# A nanobody against Group-specific protein, one candidate at a time

The starting design is a nanobody that rests all three binding loops (CDRs), and part of its framework, against Group-specific protein. The target sequence may represent a single domain.

Target: MIKVEIDEIEVRRMYLEKLKEKMKEVESELVFWDSKELMRRTCMCWNTIQDKFFFDPRFPKFKVGGKWYFPTKETREFLIEWLYEQPRY

Starting design: EVQLVESGGGLVQPGGSLTLSCAASGFSVDDKMVAWYRQAPGKKRELVAGIIDEENPVYMDSVKGRFTISRDNAKNSVYLQMNSLRAEDTAVYYCATHDSSLGSSGWVWGQGTLVTVSS

Computed backbone of the complex, before any changes:
């Protein structure tokens, strides 16, 4: 007899646990960062951000009401890719 | 309809000067991020100079002290003054602005103007 029912329950439970974990991460994350949060998350001052990557066309940026905002997911993805491209010793 | 149109490119000798102009239509450059980029053959497009807000321009290291970016809101134009030109400055120069209200990407690019520095 195949124990398909037990395997389906185990797979579904693992899926639900994974979904809960991801939903908790989404709920705890800011949807977008402002300039202060960008500086905090990168450990860079504003002048460094301007010199290093602000003008990179791949860097997602939105000016809303005179302030800059950065979508969290896309910004995180860009920053990691950008970091790996930087010169090393 | 939004457009950026560059002009002022040409052939110049090393040590010479050029002024690039970028005229905007269909939107205002006031309060916008504006920049000049360049692309030499076989190289990636790179930032030359930019203004994020109303002041404190940013320059790539190799052009600091030689190039000056400026914005004239009355003429709705952006300029790049290039002095002490070198052979490595040879490239197609692009004017660009970024405003998320201008489209899905938020970038508006000009078609480019060629600068050739050769003796």
């Amino acid at each position: 007899m195949i124990k398909v029912e037990i395997d389906e329950i185990e797979v579904r439970r693992m899926y639900l646990e994974k979904l809960k974990e991801k939903m908790k991460e989404v709920e705890s994350e800011l949807v977008f960062w402002d300039s202060k949060e960008l500086m905090r998350r990168t450990c860079m001052c504003w002048n460094t951000i301007q010199d290093k990557f602000f003008f990179d066309p791949r860097f997602p940026k939105f000016k809303v009401g005179g302030k800059w905002y950065f979508p969290t997911k896309e910004t995180r993805e860009f920053l990691i890719e950008w970091l790996y491209e930087q010169p090393r010793y | 309809e939004v457009q950026l149109v560059e002009s002022g490119g040409g052939l110049v000798q090393p040590g010479g000067s050029l002024t690039l102009s970028c005229a905007a239509s269909g939107f205002s450059v006031d309060d916008k991020m504006v920049a000049w980029y360049r692309q030499a053959p076989g190289k990636k497009r790179e930032l030359v100079a930019g203004i994020i807000d109303e002041e404190n321009p940013v320059y790539m290291d190799s052009v600091k002290g030689r190039f000056t970016i400026s914005r004239d809101n009355a003429k709705n134009s952006v300029y790049l003054q290039m002095n002490s030109l070198r052979a490595e400055d040879t490239a197609v120069y692009y004017c660009a602005t970024h405003d998320s209200s201008l489209g899905s990407s938020g970038w508006v690019w000009g078609q480019g103007t060629l600068v050739t520095v050769s003796s």

Every structure and outcome here comes from a prediction model, with no binding measured. Numbering is sequential along each chain and follows no antibody scheme. Residues belong to the binder unless identified as the target's.

Target Phe55, in a loop, is surrounded by binder Met33, Ala35, Leu47, Ile52 and Val58, while Tyr37 hydrogen-bonds to its backbone. Asp31 and Asp53 form salt bridges with target Lys63, on a strand. Trp107 and Trp109 lie against target Pro57.

## CDR3 and the target loop

Changing serine 105 to tryptophan makes the design more likely to bind, by the model. The serine has no stable partner, whereas tryptophan reaches target Arg58, Pro60 and Glu74 and hydrogen-bonds to the Arg58 backbone. Binder Ser100 and Ser104 also gain hydrogen bonds to the target backbone, suggesting that the broad ring helps seat CDR3. This candidate becomes the current lead.

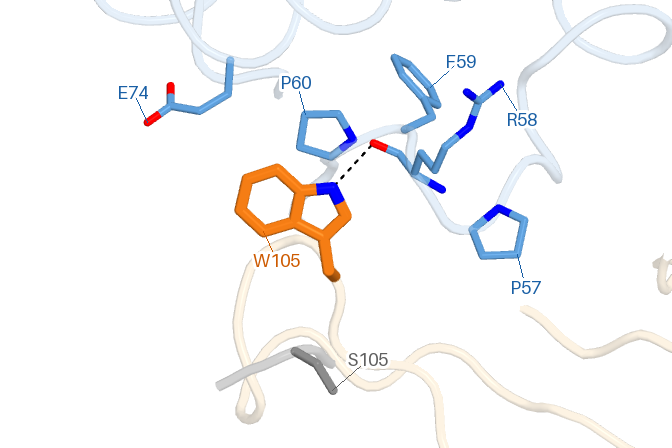
Serine 105 (gray) to tryptophan (orange), with target Arg58, Pro60 and Glu74 among the residues in blue. Each close-up shows one of several predicted models, with close polar atoms joined by dashes; a bond that most other predictions lack is treated as absent in the text.

Serine 100 to tyrosine, together with tryptophan 107 to leucine, is far inferior by the score. In the current lead, Ser100 touches target Phe62 and bonds to the backbone of target Lys63, while Trp107 covers target Pro57. The model cannot place this candidate reliably, and the pair alone does not reveal which substitution is responsible.

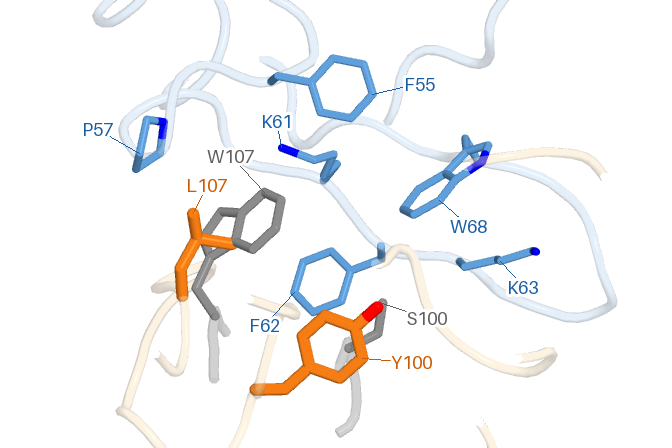
Serine 100 to tyrosine and tryptophan 107 to leucine, overlaid on the earlier pose near target Pro57, Phe62 and Lys63.

## CDR1 and the base of CDR3

With valine 34 changed to serine, the model finds binding less likely. Either residue only grazes target Phe55, so the effect is probably indirect. His98 gains a hydrogen bond to the backbone of target Lys61, but Asp53 loses its bond to target Trp68, and Ser104 lets go of target Pro60 and Lys61.

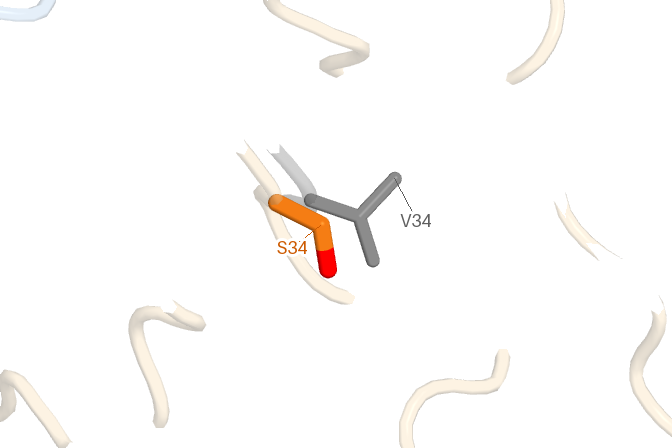
Valine 34 to serine, with no target residue near enough to draw.

Methionine 33 to alanine leaves the design far less likely to bind, by the model. Methionine's long, flexible chain fits among target Phe54, Phe55, Lys61 and Trp68. Alanine's methyl group presumably leaves a hollow in this largely aromatic patch, and no dependable pose emerges.

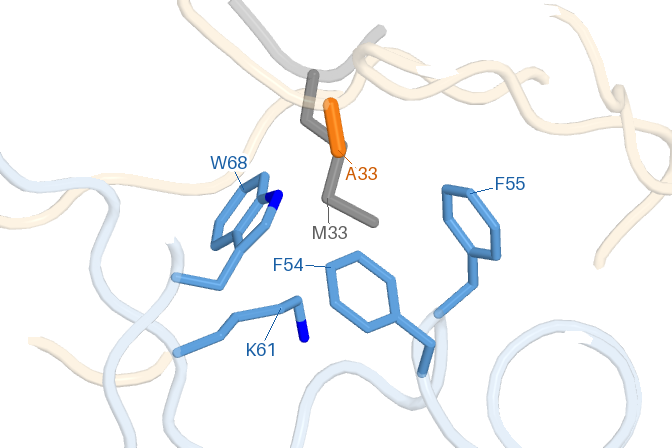
Methionine 33 to alanine, beside target Phe54, Phe55, Lys61 and Trp68.

On its own, tryptophan 107 to leucine is far inferior by the score. Proline rings stack well on aromatic faces, and leucine offers target Pro57 no such face, which may explain why the placement becomes uncertain. This substitution is enough to account for the earlier pair's result, leaving the effect of Tyr100 unknown.

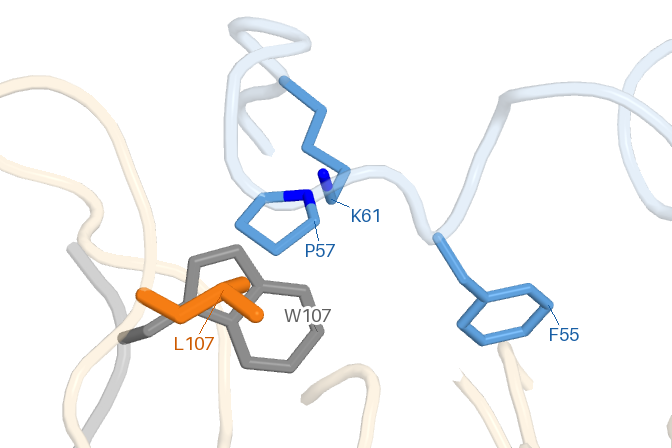
Tryptophan 107 to leucine, near target Phe55, Pro57 and Lys61.

## CDR2 and the middle of CDR3

The next candidate combines isoleucine 52 to threonine with serine 104 to proline, and is superior by the score. The smaller Thr52 keeps target Gln50 and Phe55 but gives up Phe54 and Trp68. Binder Asp53 now settles against target Lys63 and Trp68, although Asp31 loses its salt bridge.

Pro104 retains serine's contacts with target Pro60 and Phe62 and its backbone hydrogen bond to target Lys61. Proline restricts the backbone and may hold CDR3 in a suitable shape, but this comparison cannot divide the credit. Both substitutions pass into the current lead.

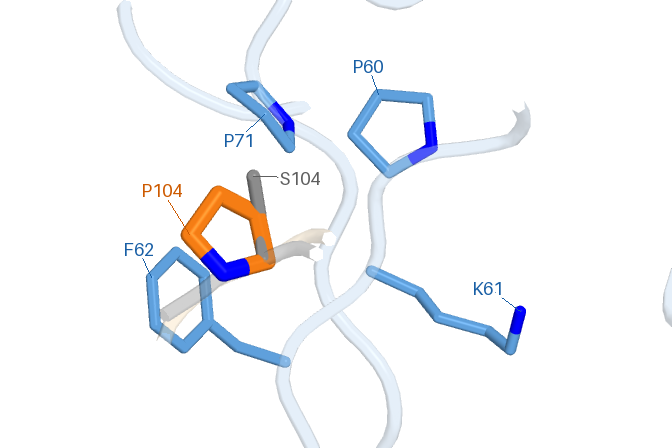
Serine 104 to proline, beside target Pro60, Lys61 and Phe62.

Glycine 50 to tyrosine, in CDR2, makes binding far less likely in the model. Glycine only brushes target Phe55, and the tyrosine candidate has no trustworthy pose. The lack of a side chain may be what leaves room for the target's ring.

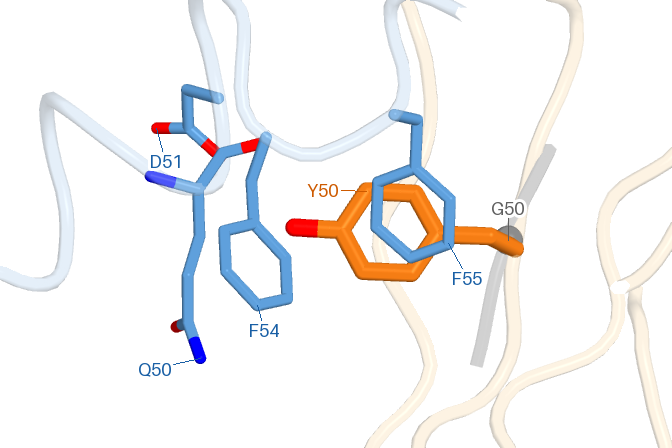
Glycine 50 to tyrosine, overlaid on the earlier pose near target Gln50, Asp51, Phe54 and Phe55.

Glycine 50 to leucine is also far inferior by the score. Leucine ordinarily suits a phenylalanine neighbour, yet the model again finds no convincing placement. With two different side chains faring so poorly, crowding is the likely cause.

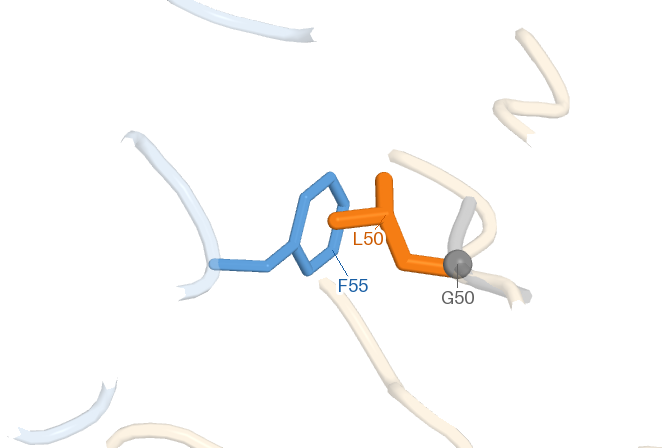
Glycine 50 to leucine, overlaid on the earlier pose beside target Phe55.

## CDR3 and CDR1 near the target strand

By the model, serine 100 to histidine is less likely to bind. Histidine preserves serine's contacts and adds packing against target Lys63, but Asp31 loses its backbone hydrogen bond to that lysine. The larger ring may gain its contact at a neighbour's expense.

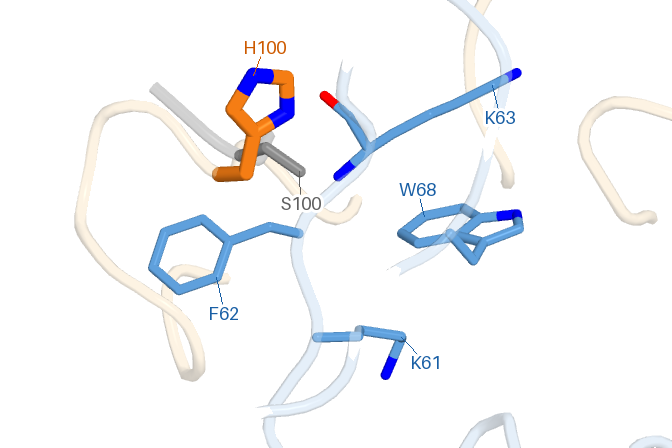
Serine 100 to histidine, near target Phe62 and Lys63.

Valine 34 to serine, now made alongside Thr52 and Pro104, is superior by the score and joins the current lead. The residue still only skims target Phe55, and the contacts do not explain the gain. Perhaps Pro104 secures the interactions that Ser104 lost earlier. A substitution's value evidently depends on the surrounding sequence.

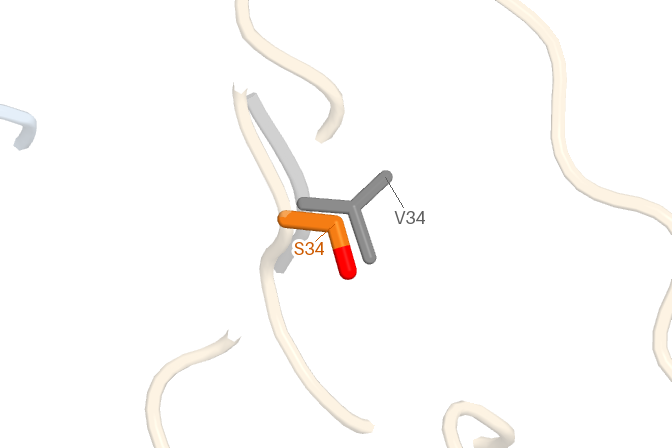
Valine 34 to serine, with no target residue within drawing range.

Aspartate 31 to tyrosine plus histidine 98 to tyrosine lowers the modelled likelihood of binding. Tyr31 keeps the backbone bond to target Lys63 but, being neutral, cannot make the salt bridge, which is present again in the current lead. Tyr98 preserves histidine's contacts with target Lys61 and Trp68. Elsewhere, Trp107 gains target Phe55 and Ser100 loses target Phe62. The missing charge is a plausible cause, though it is not tested alone.

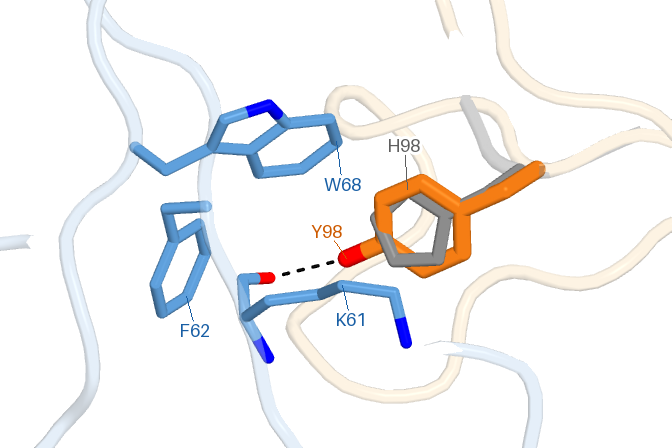
Histidine 98 to tyrosine, beside target Lys61, Phe62 and Trp68.

## The aromatic patch and the CDR3 contacts

Threonine 52 to methionine is about level by the score, so threonine stays. Methionine keeps target Gln50 and Phe55 and also reaches target Phe54. Extra hydrophobic contact here seems to bring little benefit.

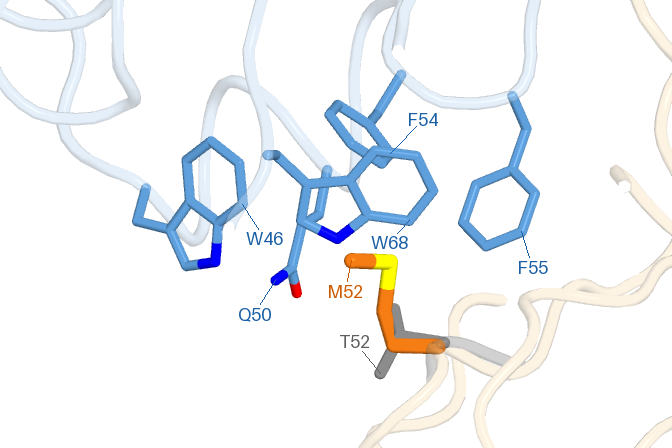
Threonine 52 to methionine, near target Gln50, Phe54 and Phe55.

A candidate carrying histidine 98 to phenylalanine and tryptophan 105 to asparagine is inferior by the score. Phe98 still lies against target Lys61 and Trp68 but lacks histidine's hydrogen bond. Asn105 makes no lasting contact, probably because it is too small to span target Arg58, Pro60 and Glu74.

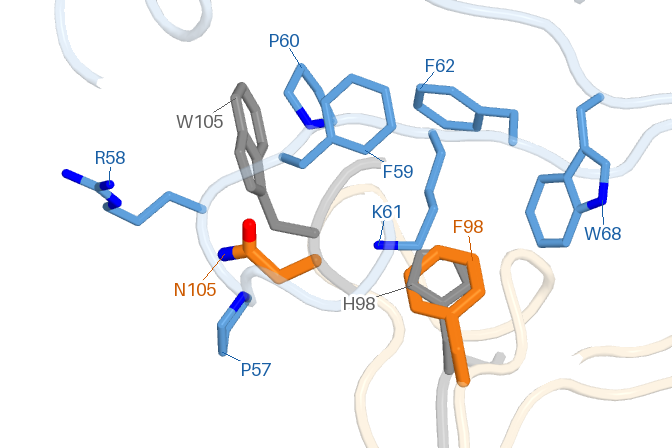
Tryptophan 105 to asparagine and histidine 98 to phenylalanine, with target Arg58, Pro60, Lys61 and Trp68.

Changing threonine 52 to tryptophan and aspartate 53 to isoleucine makes binding less likely, by the model. Trp52 hydrogen-bonds to target Gln50 and touches target Phe54, Lys63 and Trp68. Ile53, however, forfeits the salt bridge to target Lys63 and the hydrogen bond to target Trp68, and Ala35 parts from target Phe55. Lost polar pairing, added bulk or both could be responsible.

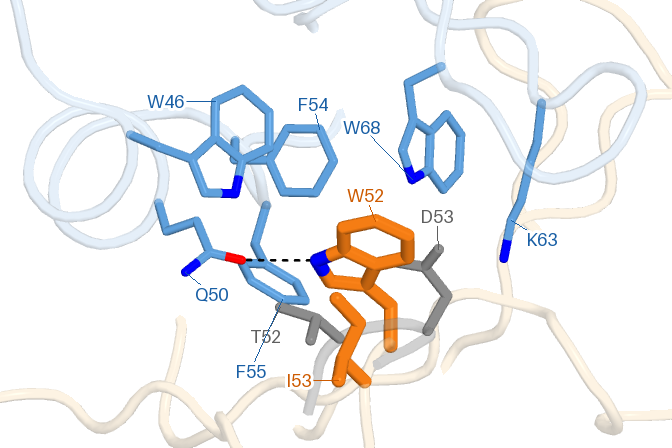
Threonine 52 to tryptophan and aspartate 53 to isoleucine, near target Gln50, Phe54, Lys63 and Trp68.

Valine 58 to histidine, paired with proline 104 to serine, comes out inferior by the score. His58, in CDR2, adds hydrogen bonds to the target's helical Gln50 and Asp51. Meanwhile Ser104 has no steady partner and Trp105 loses target Arg58. The new bonds apparently do not offset a looser CDR3.

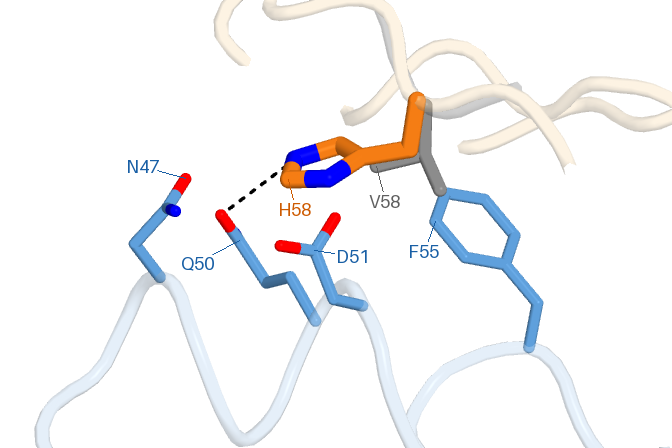
Valine 58 to histidine, beside target Gln50, Asp51 and Phe55.

Proline 104 to glutamine, alone, is less likely to bind in the model. The packing with target Pro60 and Phe62 disappears, as does the backbone bond to target Lys61. Serine makes these contacts in only some candidates, which supports the idea that proline's rigidity keeps them in place.

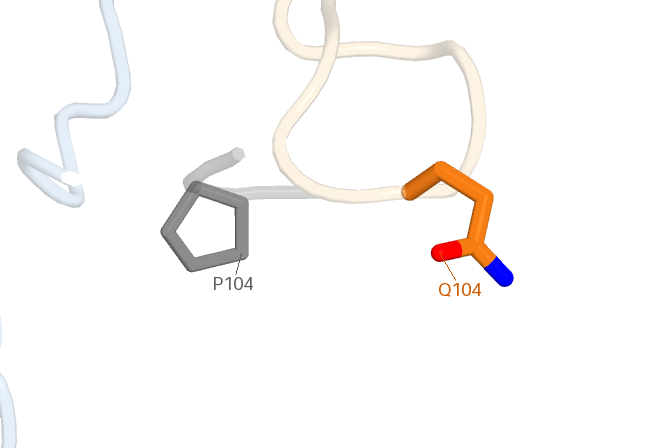
Proline 104 to glutamine, with the earlier binder overlaid on the new pose and no target residue close enough to draw.

Histidine 98 to phenylalanine, by itself, leaves the score essentially unchanged, and the current lead keeps histidine. Packing against target Lys61 and Trp68 survives without the hydrogen bond, while Trp107 gains target Phe55 and Ser100 loses target Phe62. This points to the loss of Trp105 as the main cost when Phe98 is paired with Asn105.

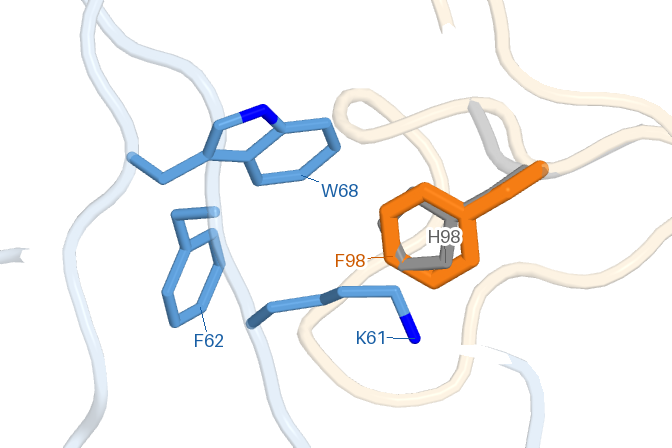
Histidine 98 to phenylalanine, near target Lys61, Phe62 and Trp68.

## The whole interface

The best design carries Ser34, Thr52, Pro104 and Trp105. It is far superior to the start by the score, and its interface is predicted with confidence.

Final design: EVQLVESGGGLVQPGGSLTLSCAASGFSVDDKMSAWYRQAPGKKRELVAGITDEENPVYMDSVKGRFTISRDNAKNSVYLQMNSLRAEDTAVYYCATHDSSLGPWGWVWGQGTLVTVSS

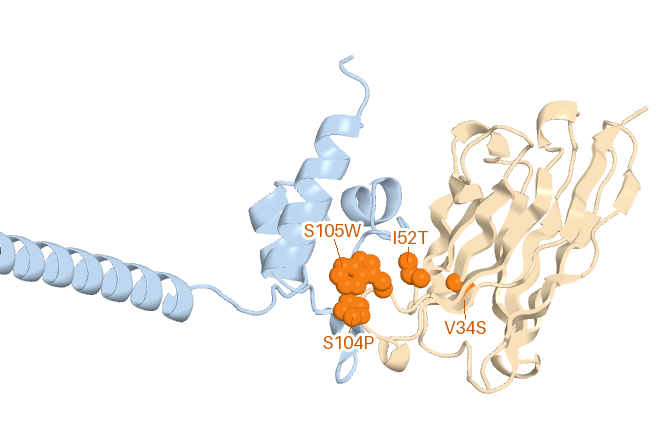
The final complex, with the target pale blue, the binder pale orange and side chains that differ from the start as orange spheres.

The predictions favor a snug hydrophobic fit around target Phe55, with a long side chain such as methionine at binder position 33 and the room left by Gly50. Along the target loop, they favor Trp107 against target Pro57, a broad ring at 105 and a rigid proline at 104. They also appear to favor aspartates at 31 and 53 beside target Lys63, although neither is changed alone.

Position 52 accepts threonine or methionine, and 98 accepts histidine or phenylalanine. Serine is preferred at 100, whereas at 34 it helps only in the design with Thr52 and Pro104. Above all, the predictions argue against adding bulk at 50 or shrinking the side chains at 33 and 107.